A nanobody against the bacterial iron-sulfur cluster insertion protein ErpA

The target was ErpA: MTLKVTDKAAELLREIKEELAEAPDQTLRLVQREGSFELAFDEAREGDQVYHSEGIPVLLVSPSVADLLANATIDVEETDQGPRLTLSTSE

The starting binder was a nanobody of 120 residues: QLQLQESGPGLVKPSETLSLTCTVSGGSGISNDYYYGWIRQPPGKGLEWIGHIYYNGIVRYNPSLENRVTISVDTSKNQFSLKLSSVTAADTAVYYCARGKRRSRYFDHRGQGTLVTVSS

Folding the sequences together gives this model.
Amino acid sequence: MTLKVTDKAAELLREIKEELAEAPDQTLRLVQREGSFELAFDEAREGDQVYHSEGIPVLLVSPSVADLLANATIDVEETDQGPRLTLSTSE
Amino acid sequence: QLQLQESGPGLVKPSETLSLTCTVSGGSGISNDYYYGWIRQPPGKGLEWIGHIYYNGIVRYNPSLENRVTISVDTSKNQFSLKLSSVTAADTAVYYCARGKRRSRYFDHRGQGTLVTVSS
């Protein structure tokens, strides 16, 4: 079982990286904070699960977060303030 | 006129969480053209970047602090915040909130600063 990232979510992550990253080695990392998750720019580290959009690395997940989210899916929800990434479990 | 104002407790006990809020007033408030961040200056030392946040919630943190730092933003209130957990005396400093233009490495505006003392 592995954290799923939908194609729409990977595309949105790529767009965010292209708009905001200060350097090509800056990729968004899924980080656990106080009972929720956030995205932070970081460099890839050994052992990361790396997700791609069109061959470009777009999301880094540490081994511990990958284990925690093995049954989860990152997707996109449209809102009145634009598309937003969501995280849900399959159960 | 653009103004950034820090608020929060000036005294925090060791091992507790330092918590500050910055209110952005004037100009267009919190805007997608800028990022918003925190820097600090311990007594007698230089400025240290803590981290910054974009309008959409994406963050970047100083690697030396990343395990203890959380920055968040509330665009509807034109506020962003700092939480620094597990503080020690080394975290005593003047804390500043600040704004910078996207794709710039430098803040272009800074608040007046607030002293936070970590003491038993």

Let's begin with the site, numbering each chain sequentially rather than by an antibody scheme. The binder's CDR2 lay along the target strand from Glu38 to Phe41, beside a helix bearing Ile16, Glu19 and Leu20, while CDR3 arginines reached toward Glu19. Every structure and outcome here was computed, and none was measured at the bench. Each mutant was made from the best binder so far, which we'll call the parent sequence.

1. The first mutant combined Y55F, V59I and R60N in CDR2. Tyr55 had grazed target Glu19, Val59 had paired with the strand, and Arg60 had formed a salt bridge with Glu22. Against the target, this form was predicted to perform worse than the parent sequence. It could not be placed reliably, so the lost charge was only one possible cause.

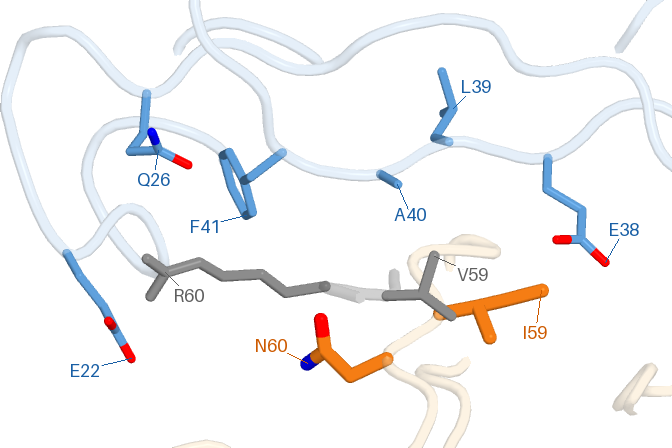
V59I and R60N are shown with old side chains gray, new ones orange, and target residues, including Glu22 and Glu38 to Phe41, blue. Dashes in these pictures mark polar contacts in a single prediction; only those that persist from model to model count as bonds in the text.

2. Next came N56F and I58V, also in CDR2. Asn56 had brushed target Ile16 and Leu20, and Ile58 had rested against Ile16, Leu28 and Phe41. Basically, the pair pushed predicted binding sharply upward, and both edits were kept. Phe56 covered Ile16 and Leu20, Val58 met Leu28, Leu39 and Phe41, and a shifted pose brought CDR1 to target Gln81. Burying more hydrophobic surface probably helped, though neither edit was tested alone.

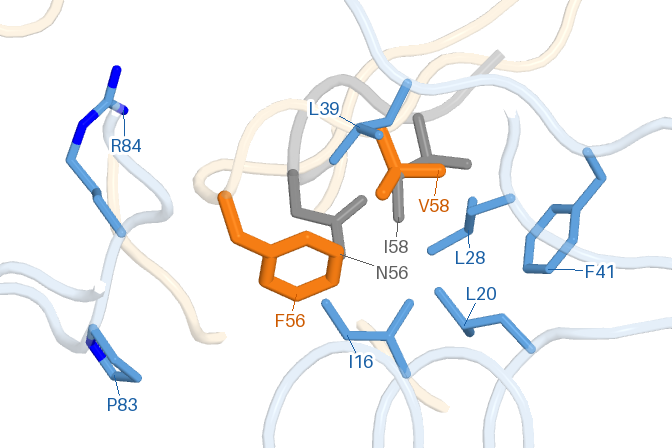
N56F and I58V appear with target Ile16, Leu20, Leu28, Leu39 and Phe41.

3. F56G removed that ring from the target helix, while R103K changed a CDR3 arginine paired with target Glu19. Introduced into the parent sequence, they produced a loss in modelled binding. Gly56 only skimmed target Leu39 and Leu85, and Lys103 hardly reached Glu19. Either the lost packing or the lost salt bridge could have mattered.

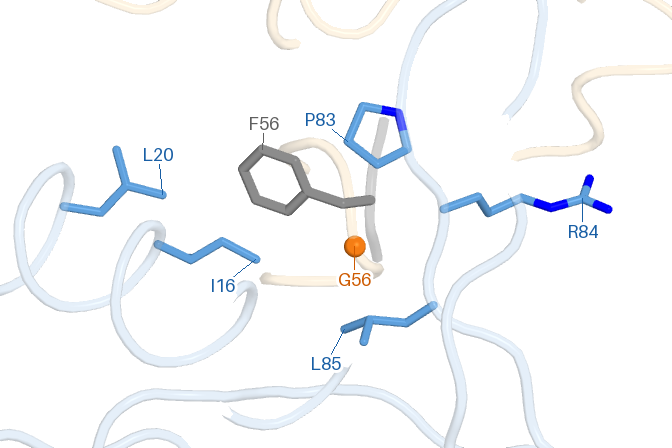
F56G is shown near target Ile16, Leu20 and Leu85.

4. This mutant joined F56D and R103K to N32S in CDR1, where Asn32 had bonded to the backbone of target Gln81 and touched Gly82. Following these edits, the binder was expected to bind far less tightly. No dependable pose emerged. A carboxylate beside hydrophobic helix residues may have been costly, but its effect was not isolated.

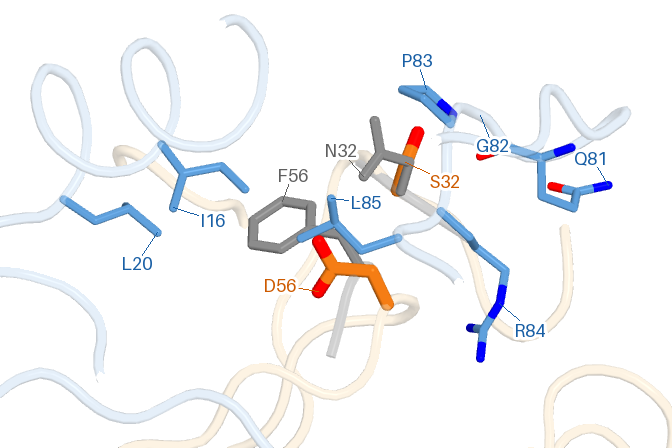
F56D and N32S are laid onto the earlier pose, with target Ile16, Leu20, Gln81 and Gly82.

5. Y54R replaced a CDR2 tyrosine that leaned on target Leu20. This form performed better than the parent sequence in the prediction and was carried forward. Arg54 still lay against Leu20, as arginine's long aliphatic stem allows. Binder Tyr55 moved from the target's Gln81 region to Ile16 and Glu19, and binder Asn32 gained a hydrogen bond to the target's Pro83 backbone, so the benefit may have been indirect.

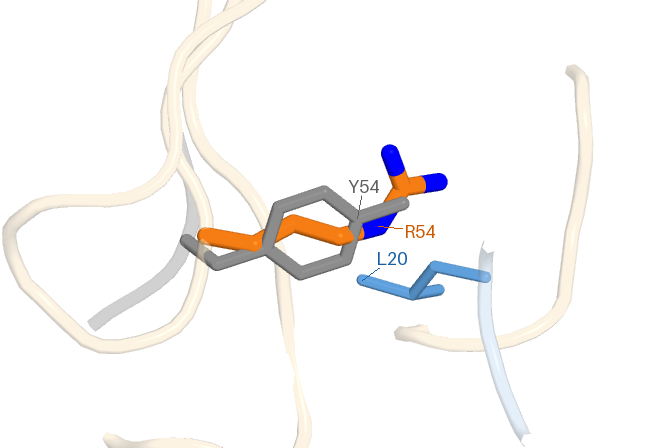
Y54R is shown beside target Leu20.

6. Now consider Y55V. Tyr55 had been sitting on target Ile16 and Leu20 and hydrogen bonding to Glu19. The edit pushed computed binding steeply downward, leaving no trustworthy pose. Valine is hydrophobic too, but was probably too short to stand in for the ring.

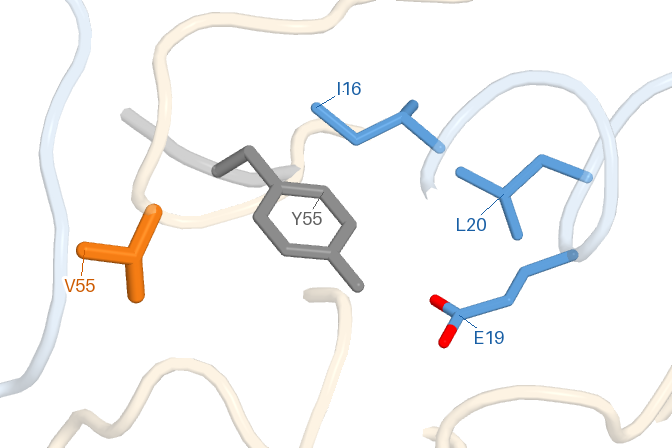
Y55V appears with target Ile16, Glu19 and Leu20.

7. Y55T changed the same tyrosine, together with I30N in CDR1, where Ile30 had grazed target Gln81. In the parent sequence, these edits produced a large predicted loss in binding. Asn30 stayed marginal, Thr55 held no lasting contact, and binder Asn32 lost its bonds to the target backbone. Binder Phe56 moved onto target Leu12 and Ile16, apparently without making up the difference.

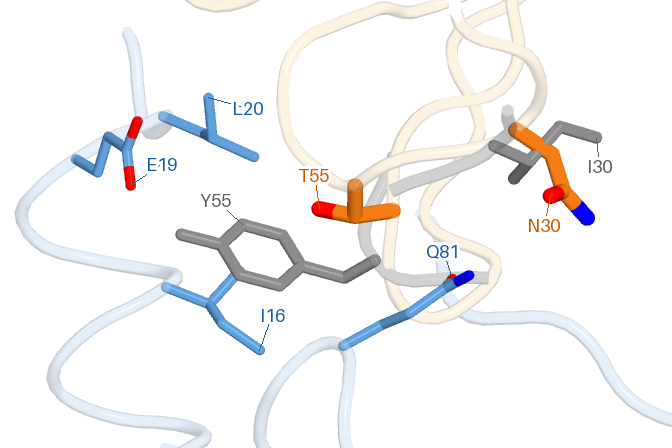
Y55T and I30N appear with target Ile16, Glu19, Leu20 and Gln81.

8. N32S, R54Y and F56D came together. Asn32 had held the target backbone at Gln81 and Pro83, Arg54 had touched Leu20, and Phe56 by now lay against Gln81 and Arg84. With these edits, the binder was expected to hold ErpA much less tightly. No reliable pose was available to explain why, though mutant 4 had shared both N32S and F56D.

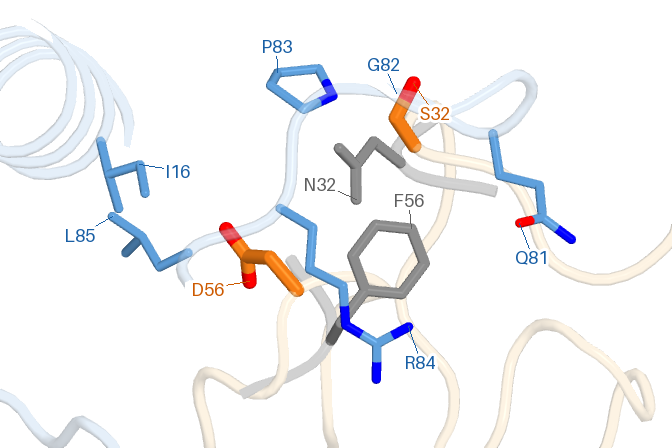
F56D and N32S are overlaid on the earlier pose, near target Gln81 to Leu85.

9. G57I added a side chain to a CDR2 glycine whose backbone bonded to that of target Leu39. Against the target, this form was modelled as better than the parent sequence, and replaced it. Ile57 kept the bond and settled against Glu38 and Leu39, plausibly reinforcing the strand pairing with side-chain packing.

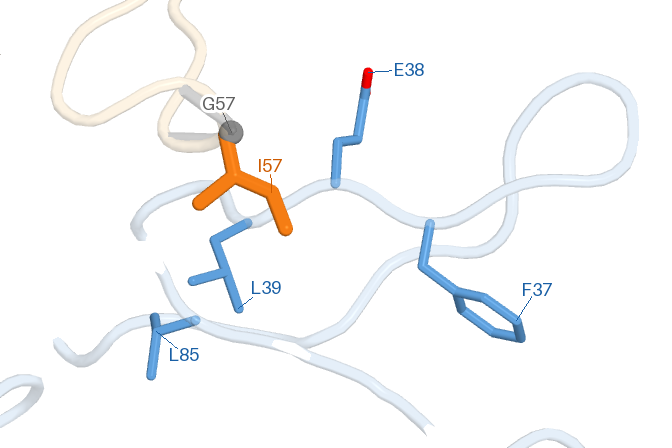
G57I is shown with target Phe37, Glu38, Leu39 and Leu85.

10. R102N and R103S removed CDR3 arginines that both formed salt bridges with target Glu19. Basically, predicted binding went nowhere, and the edits were not kept. Neither new residue stayed in touch with the target, but binder Arg54 took up a salt bridge with Glu19, which may have compensated.

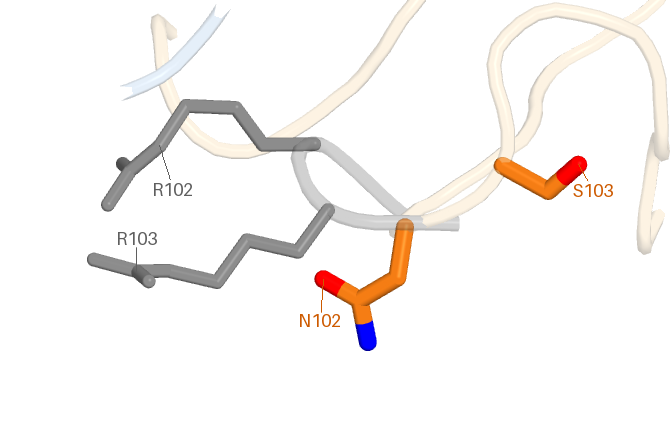
R102N and R103S are shown with the old binder laid onto the new pose and no target residue close enough to draw.

11. Y55M exchanged the ring lying across target Ile16, Glu19 and Leu20 for a flexible chain. Introduced into the parent sequence, it produced a loss in computed binding. Met55 retained only Ile16. The drop was milder than with valine, suggesting that a longer hydrophobic side chain could do part of the ring's job.

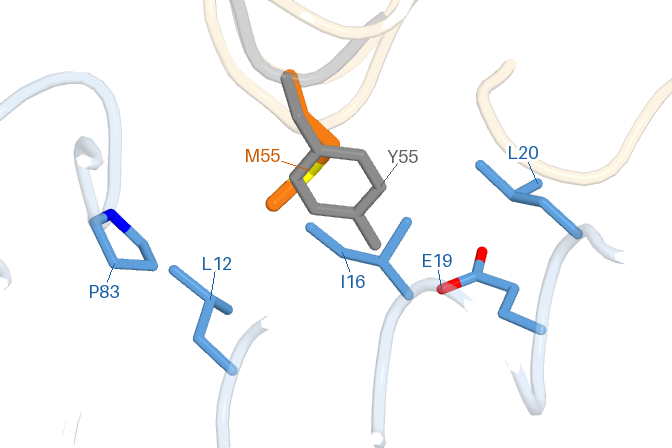
Y55M appears with target Leu12, Ile16, Glu19 and Leu20.

12. R54G, Y55T and F56T altered consecutive CDR2 residues, the first two facing the target helix and the third Gln81 and Arg84. Following these edits, the binder was predicted to bind far more weakly. Its placement was uncertain, but shrinking all three probably removed too much packing surface.

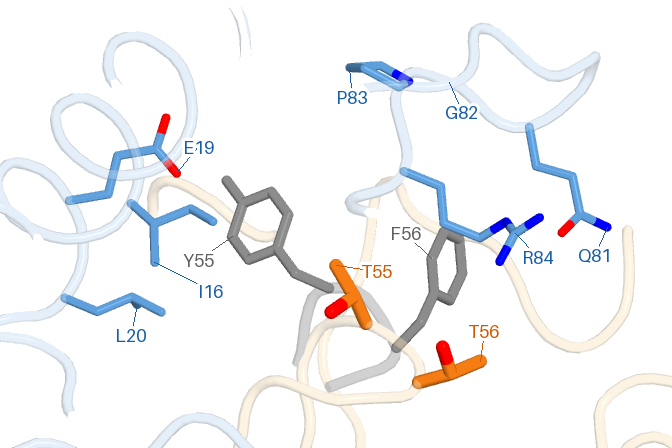
Y55T and F56T appear with target Ile16, Leu20, Gln81 and Arg84.

13. R54Y and F56G changed the residues touching target Leu20 and the Gln81 region, respectively. This form performed on a par with the parent sequence in the prediction and was set aside. Tyr54 kept Leu20, while Gly56 lost contact. New hydrogen bonds from binder Asn32 and Arg60 to the target backbone may have helped, but the contacts did not fully explain this tolerance.

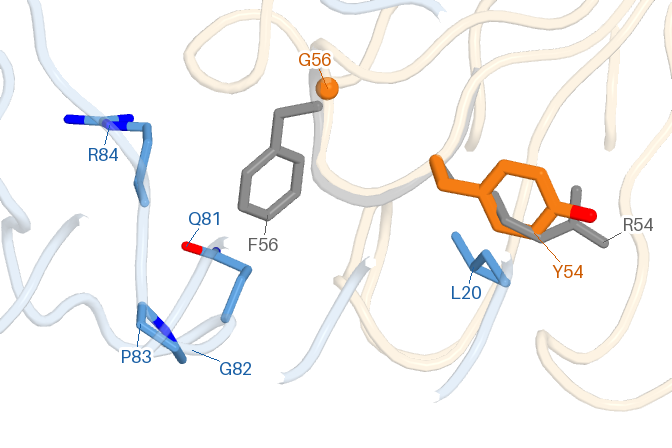
R54Y and F56G are shown with target Leu20, Gln81 and Arg84.

14. F56G returned with S31N and N32S in CDR1, where Ser31 had touched target Gln81 and Asn32 had engaged Gln81 through Pro83. Together they pushed modelled binding far downward. Both CDR1 residues stayed on the target loop, but Gly56 made no stable contact, and binder Tyr55 lost its packing against target Glu19 and Leu20. That looser hold on the helix may have contributed.

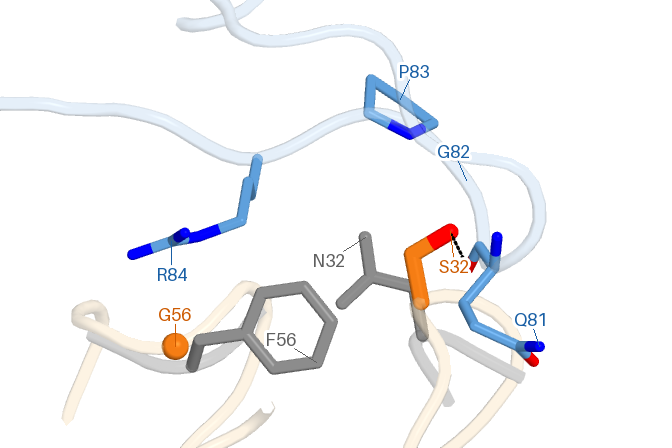
N32S and F56G appear beside target Gln81 to Arg84.

15. S31T and V58I each added a carbon, at a serine touching target Gln81 and a valine touching Leu28 and Leu39. They produced no net change in predicted binding, so the parent sequence stood. Thr31 kept Gln81 and Ile58 additionally reached Ile16, suggesting room for slightly larger residues without a clear reward.

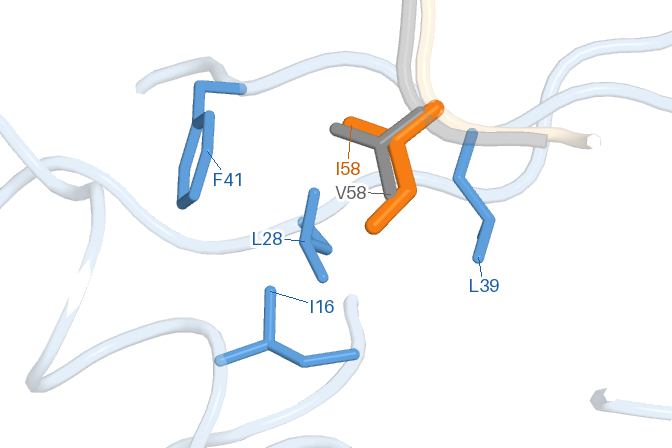
V58I is shown among target Ile16, Leu28, Leu39 and Phe41.

16. V59H replaced the valine that lay against target Glu38 and paired with the Leu39 backbone. Afterward, the binder was expected to bind far less tightly. Yet His59 kept those contacts, touched Ala40 and hydrogen bonded to Glu38. Binder Tyr61 lost its packing on Glu38, so crowding or the cost of burying a polar ring may have outweighed the new bond.

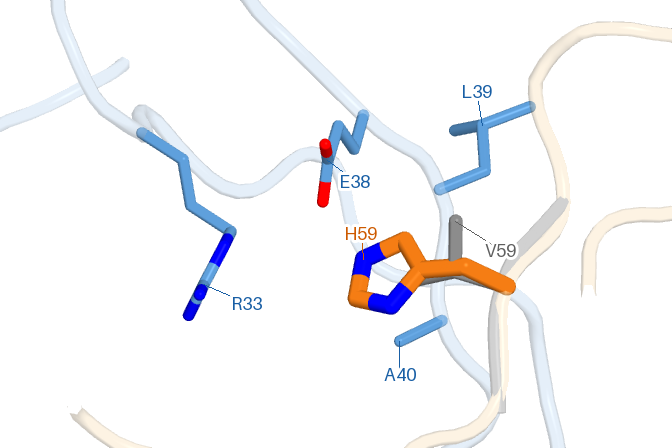
V59H appears with target Arg33, Glu38, Leu39 and Ala40.

17. R54K and Y55S changed the arginine on target Leu20 and the tyrosine spanning the helix. Against the target, this form was computed to perform far worse than the parent sequence. Lys54 still met Leu20, whereas Ser55 scarcely reached Ile16, a result consistent with the earlier losses on removing that ring.

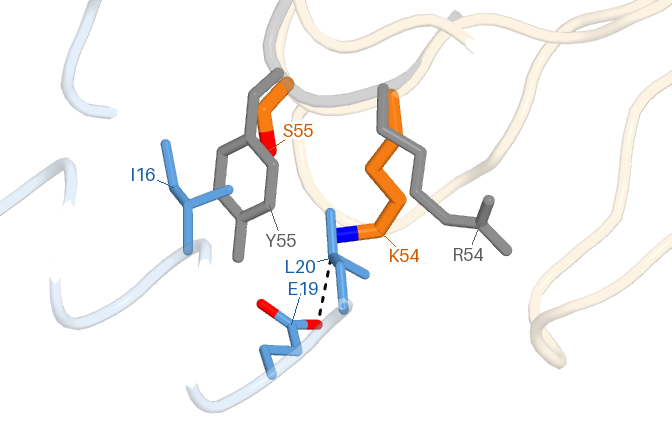
R54K and Y55S appear with target Ile16, Glu19 and Leu20.

18. N32A and Y35A in CDR1 accompanied Y55F. Asn32 had engaged target Gln81 through Pro83, Tyr35 had made no persistent contact, and Tyr55 had covered the helix and bonded to Glu19. Basically, the trio pushed predicted binding upward, and all were kept. Ala32 preserved the backbone bond to Gln81, Ala35 stayed clear, and Phe55 covered Ile16 and Leu20. The hydroxyl at position 55 thus seemed dispensable, though the contacts did not explain the gain.

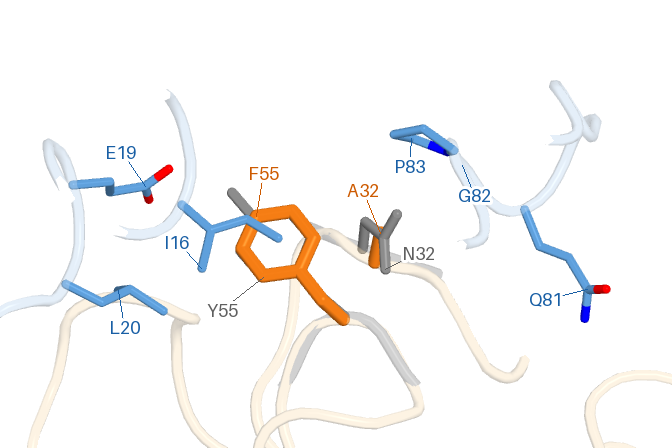
Y55F and N32A are shown with target Ile16, Glu19, Leu20 and Gln81.

19. F56S replaced the ring resting on target Gln81 and Arg84. Introduced into the parent sequence, it produced a large loss in modelled binding. Ser56 found no steady partner, and binder Ile30, Thr75 and Asn78 lost their hydrogen bonds to Gln81. In this background, the ring may have steadied the target loop against the binder.

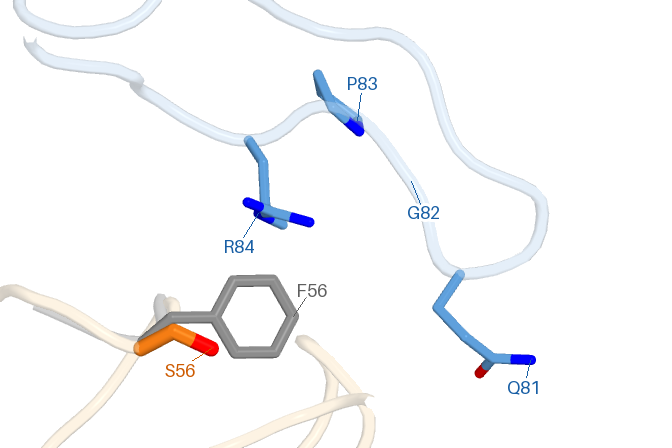
F56S appears beside target Gln81 to Arg84.

The best design overall was mutant 18, carrying N32A, Y35A, Y54R, Y55F, N56F, G57I and I58V. Its interface was modelled with confidence, and it was predicted to bind far better than the start.

Its sequence was: QLQLQESGPGLVKPSETLSLTCTVSGGSGISADYAYGWIRQPPGKGLEWIGHIRFFIVVRYNPSLENRVTISVDTSKNQFSLKLSSVTAADTAVYYCARGKRRSRYFDHRGQGTLVTVSS

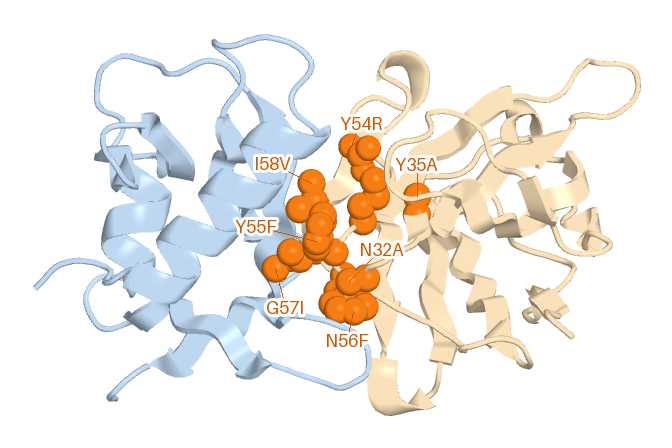
The final complex shows the target in pale blue and the binder in pale orange, with side chains that differ from the start as orange spheres.

So what did ErpA want? The predictions favored an interface carried by CDR2. They preferred an aromatic ring at binder position 55, over target Ile16 and Leu20, with arginine beside it at 54. They generally favored phenylalanine at 56, against target Gln81 and Arg84, although glycine was tolerated once, alongside Tyr54. Along the target strand, they favored branched hydrophobic residues at binder positions 57 to 59, with backbone bonds to target Leu39.

Around that core, alanine sufficed at binder position 32 for the backbone bond to target Gln81. Binder Arg60 paired with target Glu22, while the arginines at 102 and 103 could be replaced without evident cost. The predictions argued against small or nonaromatic residues at 55, serine and probably aspartate at 56, and histidine at 59, even when it added a hydrogen bond.